# A nanobody against a ferredoxin-like surface

How does a binder grip a surface made mostly of loops and helices, where greasy side chains lie among asparagines and exposed backbone? Covering the nonpolar groups is favorable, but any polar group buried along the way loses its water and needs another partner.

That was the problem posed by the delta subunit of a bacterial 2-oxoglutarate ferredoxin oxidoreductase.

The target sequence was: MAKARGRIEVDIDRCKGCGICLNACPLDLLEMDPDTINVKGYQPMRIHSPEKCIGCTNCALMCPDVVITVERL

The starting nanobody was: DVQLVESGGGLVQAGGSLRLSCAASGFTSKRANMYWGRQAPGKGREWVSGILWDGSYTAYASSVKGRFTISRDNAKNTLYLQMNNLKPEDTALYYCARIDFYDDDSYYTVEEHWGQGTQVTVSS

Predicted complex (target, then binder):
């Protein structure tokens, strides 16, 4: 039986770094990107362990700026 | 045996209010975000609102923001949607949803659970 797999993409330039998606992820895979400031001066979100993503969509559904896209693989 | 059961729908005149409830039972996961969606006849599903598992943040579709309020009572395993200033375009089947994951020793599974829905009809 196969494990669930997913992938997320973040619209970095629209992310305002609110951090809500970090709490929405049940596997705690998301972090504020320590290496990036976007063009609007915000620290965007990134996924630190993308191989563990299961495609549950919780992060995208809760994002107030609607910047996360989720794909089931 | 998991179950989501919506109630509180009905017929209401424009400008009126309704409060929907969604009773959840049989779930073992404690960290589940919950959502309201709706589907009007002949249209696709529309996300309406979401609330984090601990209730610390709520989100709304732009079409309902300021009029609808999502809340949850984790002691009763119940999700609510307070709908004020209802409009005819709010007419739809309203359903609650829960997205769970489980980590078996060998597997992850993603389970999407949906209620059967409760009808809201707003007359002009």
């Amino acid at each position: 039986m196969a494990k669930a797999r997913g992938r997320i993409e973040v619209d970095i330039d629209r992310c305002k770094g609110c951090g809500i998606c970090l709490n929405a992820c049940p596997l705690d895979l998301l972090e504020m990107d320590p290496d990036t400031i976007n063009v609007k001066g915000y620290q965007p979100m990134r996924i630190h362990s993308p191989e563990k993503c299961i495609g549950c969509t919780n992060c995208a559904l809760m994002c107030p700026d609607v910047v996360i896209t989720v794909e089931r693989l | 045996d998991v179950q989501l059961v919506e109630s509180g729908g009905g017929l209401v005149q424009a400008g009126g209010s309704l409060r929907l409830s969604c009773a959840a039972s049989g779930f073992t996961s404690k960290r589940a975000n919950m959502y309201w969606g709706r589907q009007a006849p002949g249209k696709g599903r529309e996300w309406v609102s979401g609330i984090l598992w601990d209730g610390s943040y709520t989100a709304y579709a732009s079409s309902v923001k300021g009029r609808f309020t999502i809340s949850r009572d984790n002691a009763k395993n119940t999700l609510y949607l307070q709908m004020n200033n209802l409009k005819p375009e709010d007419t739809a089947l309203y359903y609650c949803a829960r997205i769970d994951f489980y980590d078996d020793d060998s597997y992850y599974t993603v389970e999407e659970h949906w209620g059967q829905g409760t009808q809201v009809t707003v007359s002009s």

Every structure and binding effect here came from computation, with nothing measured at the bench. A script made each design by mutating the best one so far, which I call the template. Numbering runs sequentially along each chain and follows no antibody scheme.

## CDR3 and the target's N-terminus

We began in CDR3 with threonine 109 to aspartate, at a position with no stable target contact. Predicted affinity fell. The complex could not be modelled reliably, and the contacts offered no explanation.

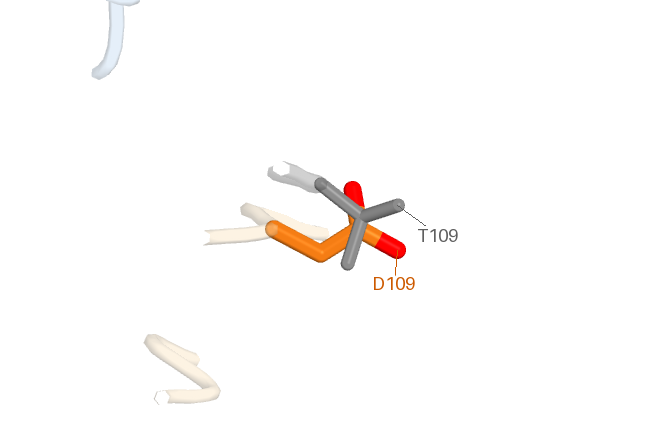
Threonine 109 to aspartate, with the old side chain gray and the new one orange; target residues, blue in close-ups, are too distant to appear. Each close-up shows one of several predicted models, with close polar atoms joined by dashes; the text goes by what most predictions agree on, which may be fewer bonds.

Nearby, binder Tyr107 rested on target Met1, and the mutation was tyrosine 107 to phenylalanine. The design ranked about the same, so the template stayed. The new ring lay against target Lys3, and binder Tyr108 picked up target Leu27. The hydroxyl seemed dispensable.

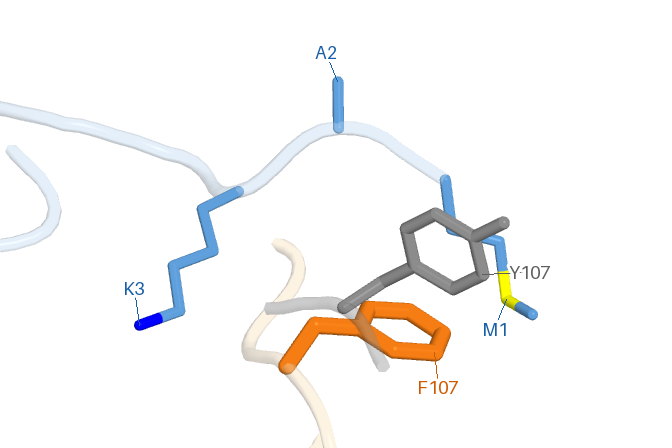
Tyrosine 107 to phenylalanine, with target Met1, Ala2 and Lys3.

## Around the target's helices

The next design paired leucine 52 to lysine, in CDR2, with valine 110 to methionine, in CDR3. The leucine had covered target Asn23, Ala24 and Met62, and the valine target Ile54, Cys56 and Arg72. Predicted affinity decreased sharply, and no dependable binding mode emerged. Burying a charge may have been costly, but either mutation could have been responsible.

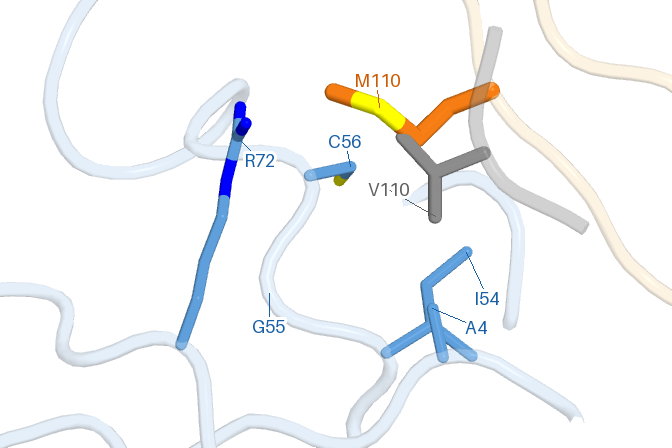
Valine 110 to methionine, with target Ile54, Gly55, Cys56 and Arg72.

Isoleucine 51 to leucine altered a CDR2 residue that only grazed target Met62. This design ranked lower and could not be placed with confidence. So faint a contact explained little, though the shifted branch may have disturbed the nanobody's own packing.

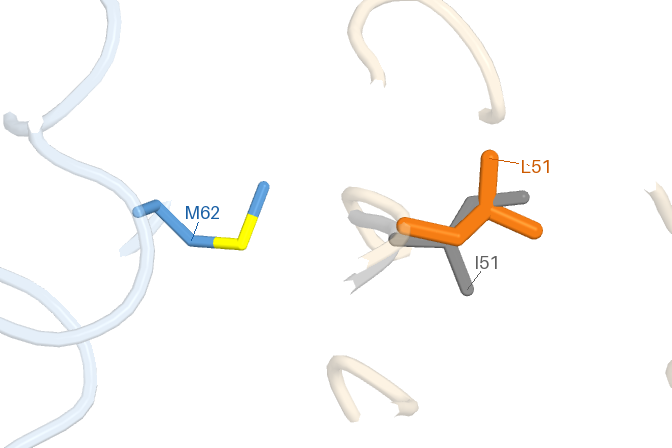
Isoleucine 51 to leucine, beside target Met62.

In CDR1 came tyrosine 35 to histidine. The tyrosine had hydrogen-bonded to target Asn58 while leaning on Leu61 and Met62. Predicted affinity fell steeply, leaving no trustworthy model of the complex. Histidine was probably too short and polar to do both jobs.

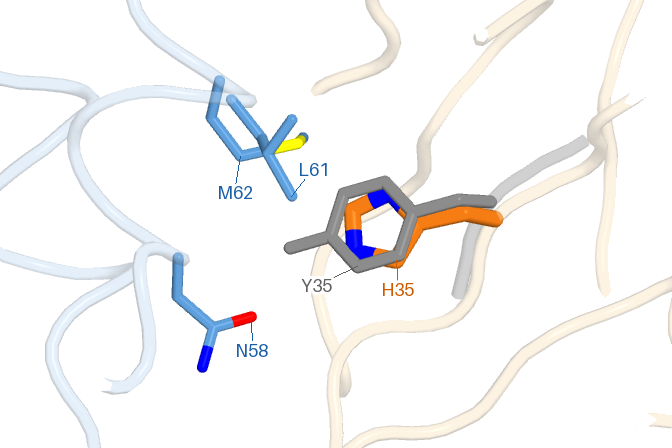
Tyrosine 35 to histidine, with target Asn58, Leu61 and Met62.

In the same loop, asparagine 33 to methionine replaced an amide that hydrogen-bonded to target Asn58 and the backbone of Ala24. The design ranked lower, and its position on the target was uncertain. Methionine could not reproduce those bonds, which was the likely cost.

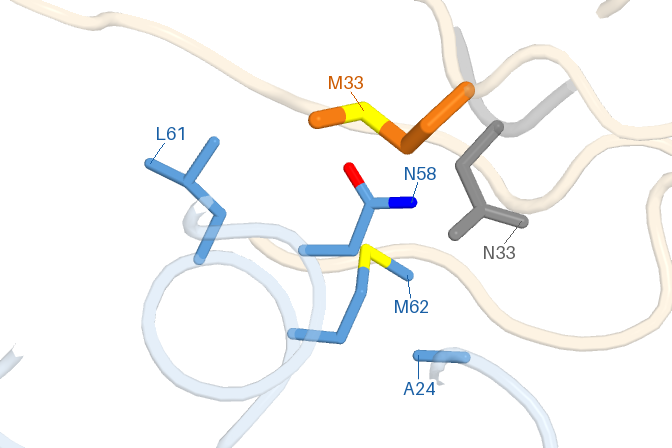
Asparagine 33 to methionine, with target Ala24, Asn58, Leu61 and Met62.

Aspartate 54 to phenylalanine, in CDR2, arrived together with tyrosine 107 to leucine. The aspartate had just brushed target Asn23, and the tyrosine had lain on target Met1. There was a large decrease in predicted affinity, with no convincing docked arrangement. Those modest contacts did not account for it, and the two effects could not be separated.

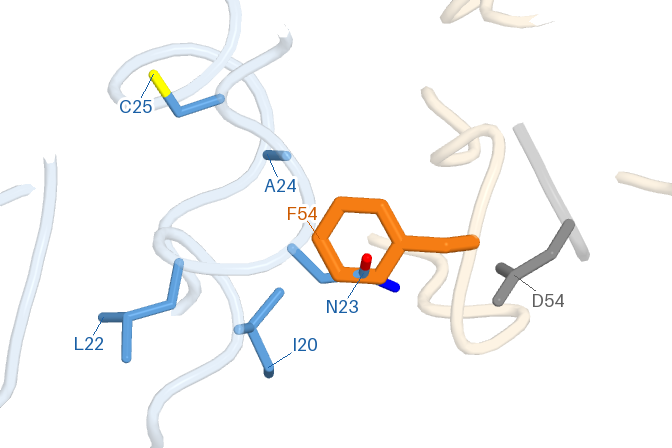
Aspartate 54 to phenylalanine, overlaid on the template's pose, with target Ile20, Asn23 and Ala24.

Then CDR2 took leucine 52 to threonine and tyrosine 57 to threonine. The leucine had touched target Asn23, Ala24 and Met62, and the tyrosine target Ile20 and Met62. Predicted affinity rose, and both mutations entered the template.

Binder Thr52 sat against target Asn23, while Thr57 hydrogen-bonded to that asparagine and touched target Ile20. The binder's framework Trp47 gained a hydrogen bond to the backbone of target Leu61, and binder Ala59 and Ile99 reached target Ile20 and Asn58, respectively. Binder Arg31 and Trp53 gave up their hydrogen bonds to target Asn23. The smaller pair may have let the nanobody settle differently, though neither mutation was tested alone.

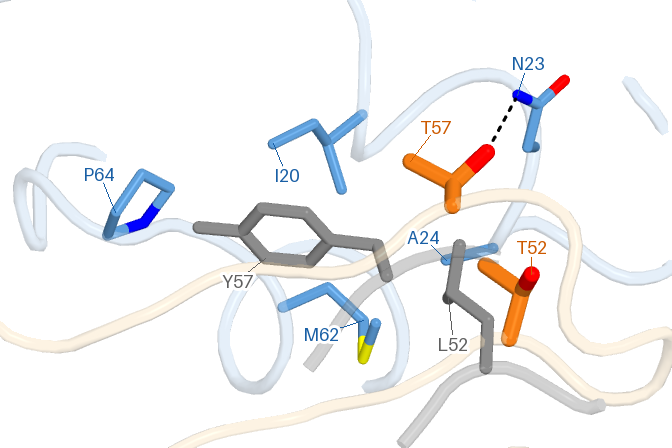
Leucine 52 to threonine and tyrosine 57 to threonine, with target Ile20, Asn23, Ala24 and Met62.

Threonine 57 to valine kept the shape that touched target Ile20 but swapped a methyl for the hydroxyl bonded to target Asn23. Predicted affinity decreased. Valine touched both residues without the hydrogen bond, suggesting that the bond mattered.

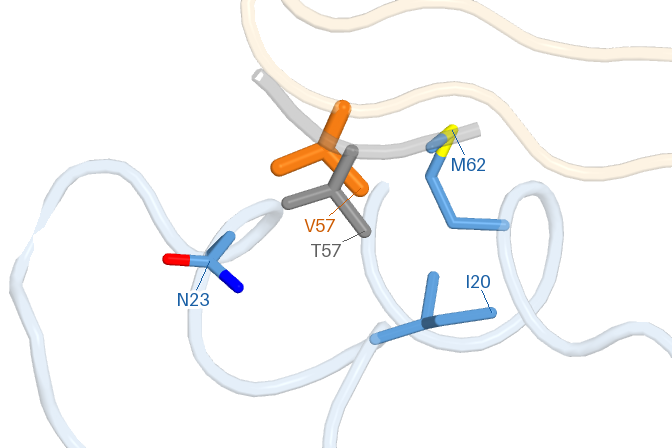
Threonine 57 to valine, with target Ile20, Asn23 and Met62.

Another design combined arginine 31 to tyrosine, in CDR1, with isoleucine 99 to threonine, in CDR3. In the template, the arginine lay on target Pro26 and the isoleucine on target Asn58 and Leu61. The pair ranked lower and gave no reliable complex. Lost nonpolar packing at position 99 was one possible cause, and the new ring another.

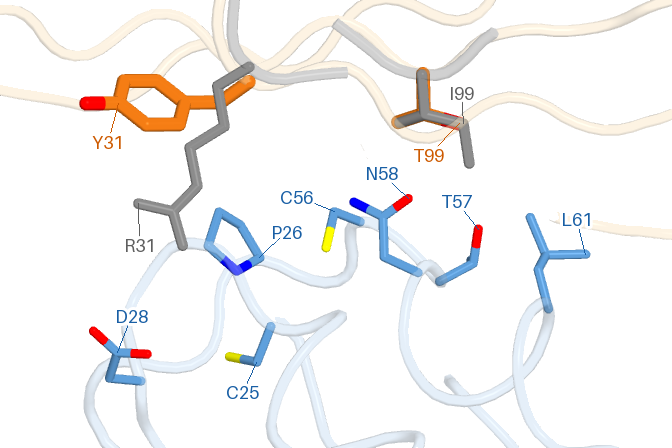
Arginine 31 to tyrosine and isoleucine 99 to threonine, with target Pro26, Asp28, Asn58 and Leu61.

Back in CDR2, threonine 57 to tryptophan again replaced the residue that touched target Ile20 and bonded to Asn23. Predicted affinity fell. The indole spread over target Gly19, Ile20 and Asn23, but wider coverage apparently did not repay the missing hydrogen bond.

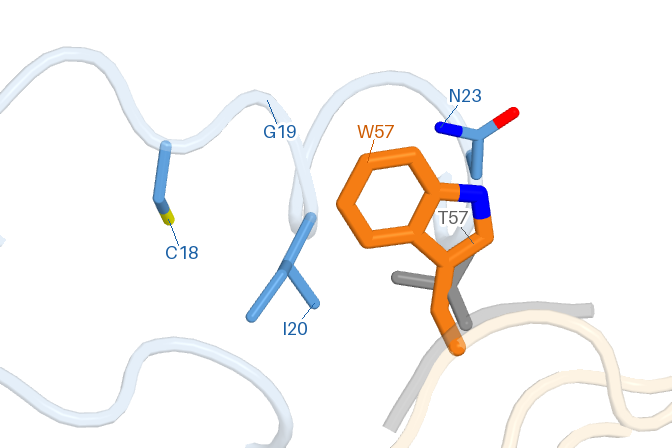
Threonine 57 to tryptophan, with target Gly19, Ile20 and Asn23.

## Around the target's cysteine-bearing loops

Valine 110 to tyrosine changed the CDR3 residue then resting on target Ile54 and Cys56. Predicted affinity increased greatly, and this became the template. Tyrosine kept both contacts, extended over target Gly55 and Arg72, and hydrogen-bonded to the glycine's backbone and to the arginine. Its ring probably covered the loop while carrying the hydroxyl to partners that valine could not satisfy.

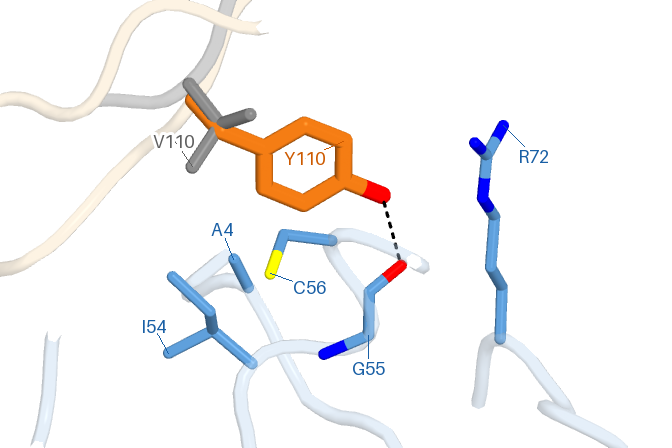
Valine 110 to tyrosine, with target Ile54, Gly55, Cys56 and Arg72.

Next came threonine 52 to asparagine with tyrosine 110 to proline. The threonine had touched target Asn23, and the tyrosine had engaged target Ile54 through Cys56, plus Arg72. This design ranked lower.

Binder Asn52 bonded to the backbone of target Asn23, while Pro110 retained only target Ile54 and Cys56. Other contacts shifted too: binder Arg31 gained a salt bridge with target Asp28, and binder Phe101 left target Leu27. Losing the tyrosine's hydrogen bonds was a plausible cause, although position 52 may have contributed.

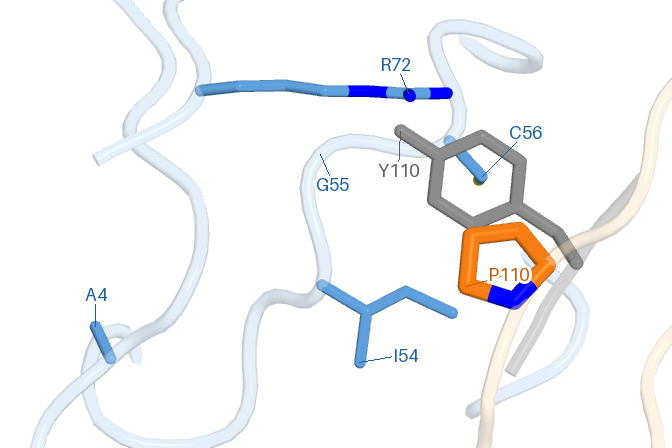
Tyrosine 110 to proline, with target Ile54, Gly55, Cys56 and Arg72.

Arginine 31 to isoleucine replaced a residue that, in this template, lay on target Pro26 and hydrogen-bonded to its backbone. The design ranked higher, and the mutation was carried forward. Isoleucine only skimmed that proline, so the contacts did not explain the gain. Perhaps holding a flexible, charged arginine there had cost more than it returned.

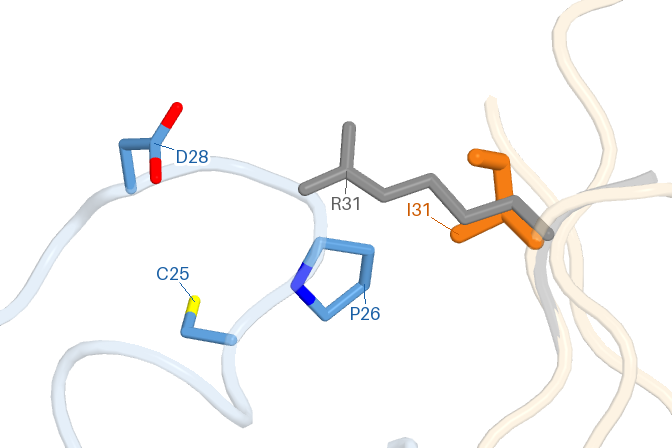
Arginine 31 to isoleucine, with target Cys25, Pro26 and Asp28.

Tyrosine 110 to glutamate put a carboxylate in place of the residue that covered target Ile54 through Cys56 and bonded to Gly55 and Arg72. Predicted affinity fell a long way, and no credible bound structure was found. A nearby arginine apparently could not compensate for losing the ring and bringing a charge to a partly nonpolar patch.

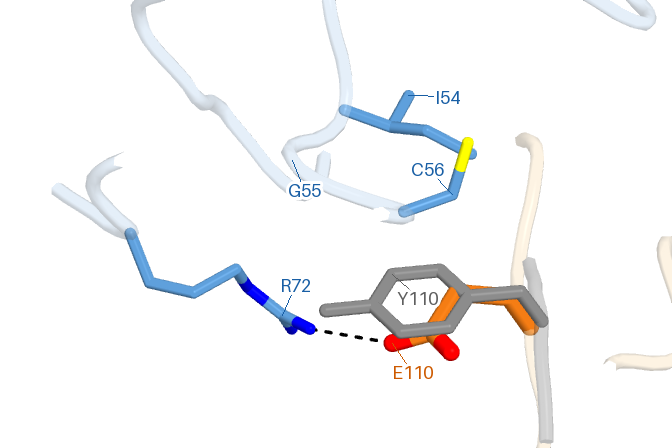
Tyrosine 110 to glutamate, with target Ile54, Gly55, Cys56 and Arg72.

Threonine 58 to tryptophan, in CDR2, was paired with isoleucine 99 to threonine. The threonine had scarcely reached target Ile20 and Met62, while the isoleucine nestled against target Cys56, Asn58 and Leu61. The design ranked far lower.

Binder Trp58 stayed at the margin, and Thr99 kept only target Asn58. Contacts appeared with target Lys3 and Ala4, but binder Trp47 left target Pro64, and binder Tyr108 lost its backbone hydrogen bond to target Arg5. Both designs containing Thr99 had thus ranked lower, which suggested a need for nonpolar bulk there without isolating it.

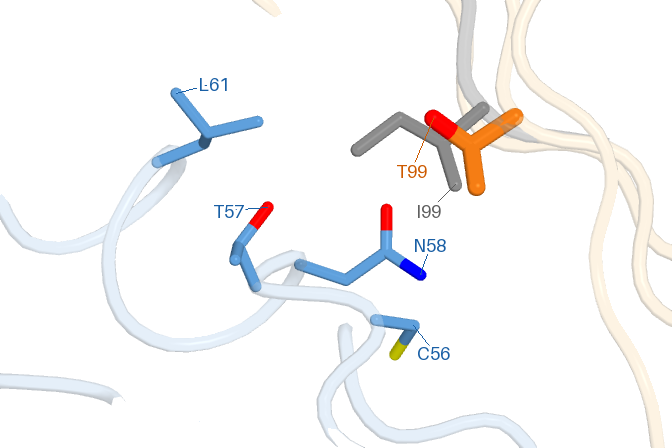
Isoleucine 99 to threonine, with target Cys56, Thr57, Asn58 and Leu61.

## The whole interface

The best design carried arginine 31 to isoleucine, leucine 52 to threonine, tyrosine 57 to threonine and valine 110 to tyrosine. It ranked far higher than the start, and its interface was modelled with confidence.

Its sequence was: DVQLVESGGGLVQAGGSLRLSCAASGFTSKIANMYWGRQAPGKGREWVSGITWDGSTTAYASSVKGRFTISRDNAKNTLYLQMNNLKPEDTALYYCARIDFYDDDSYYTYEEHWGQGTQVTVSS

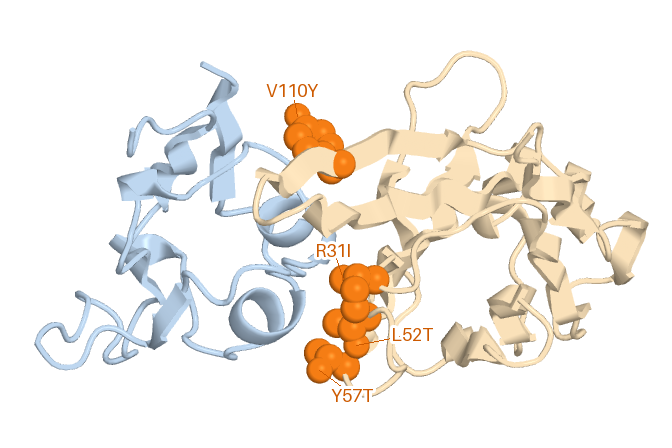
The final complex, with the target pale blue, the binder pale orange and the mutated side chains as orange spheres.

So what did this target want? The predictions favored side chains that packed and hydrogen-bonded at once. On the binder, that meant Tyr110 against target Gly55 and Arg72, Tyr35 and Asn33 around target Asn58, and a small, polar Thr57 at target Asn23, accompanied by Thr52. Isoleucine was preferred to arginine at the peripheral position 31.

Around these, binder Ile99, Phe101 and Tyr108 covered nonpolar surface, Trp47 bonded to the target's backbone, and Glu112 formed a salt bridge with target Arg72, though none of these was tested alone.

The predictions argued against removing the hydrogen-bonding groups at binder positions 33 and 57, shortening Tyr35 to histidine, or placing an acid at 110. Less certainly, because they came in pairs, they disfavored lysine at 52 and threonine at 99. Even positions with little contact, such as 51 and 109, could not be assumed free to change.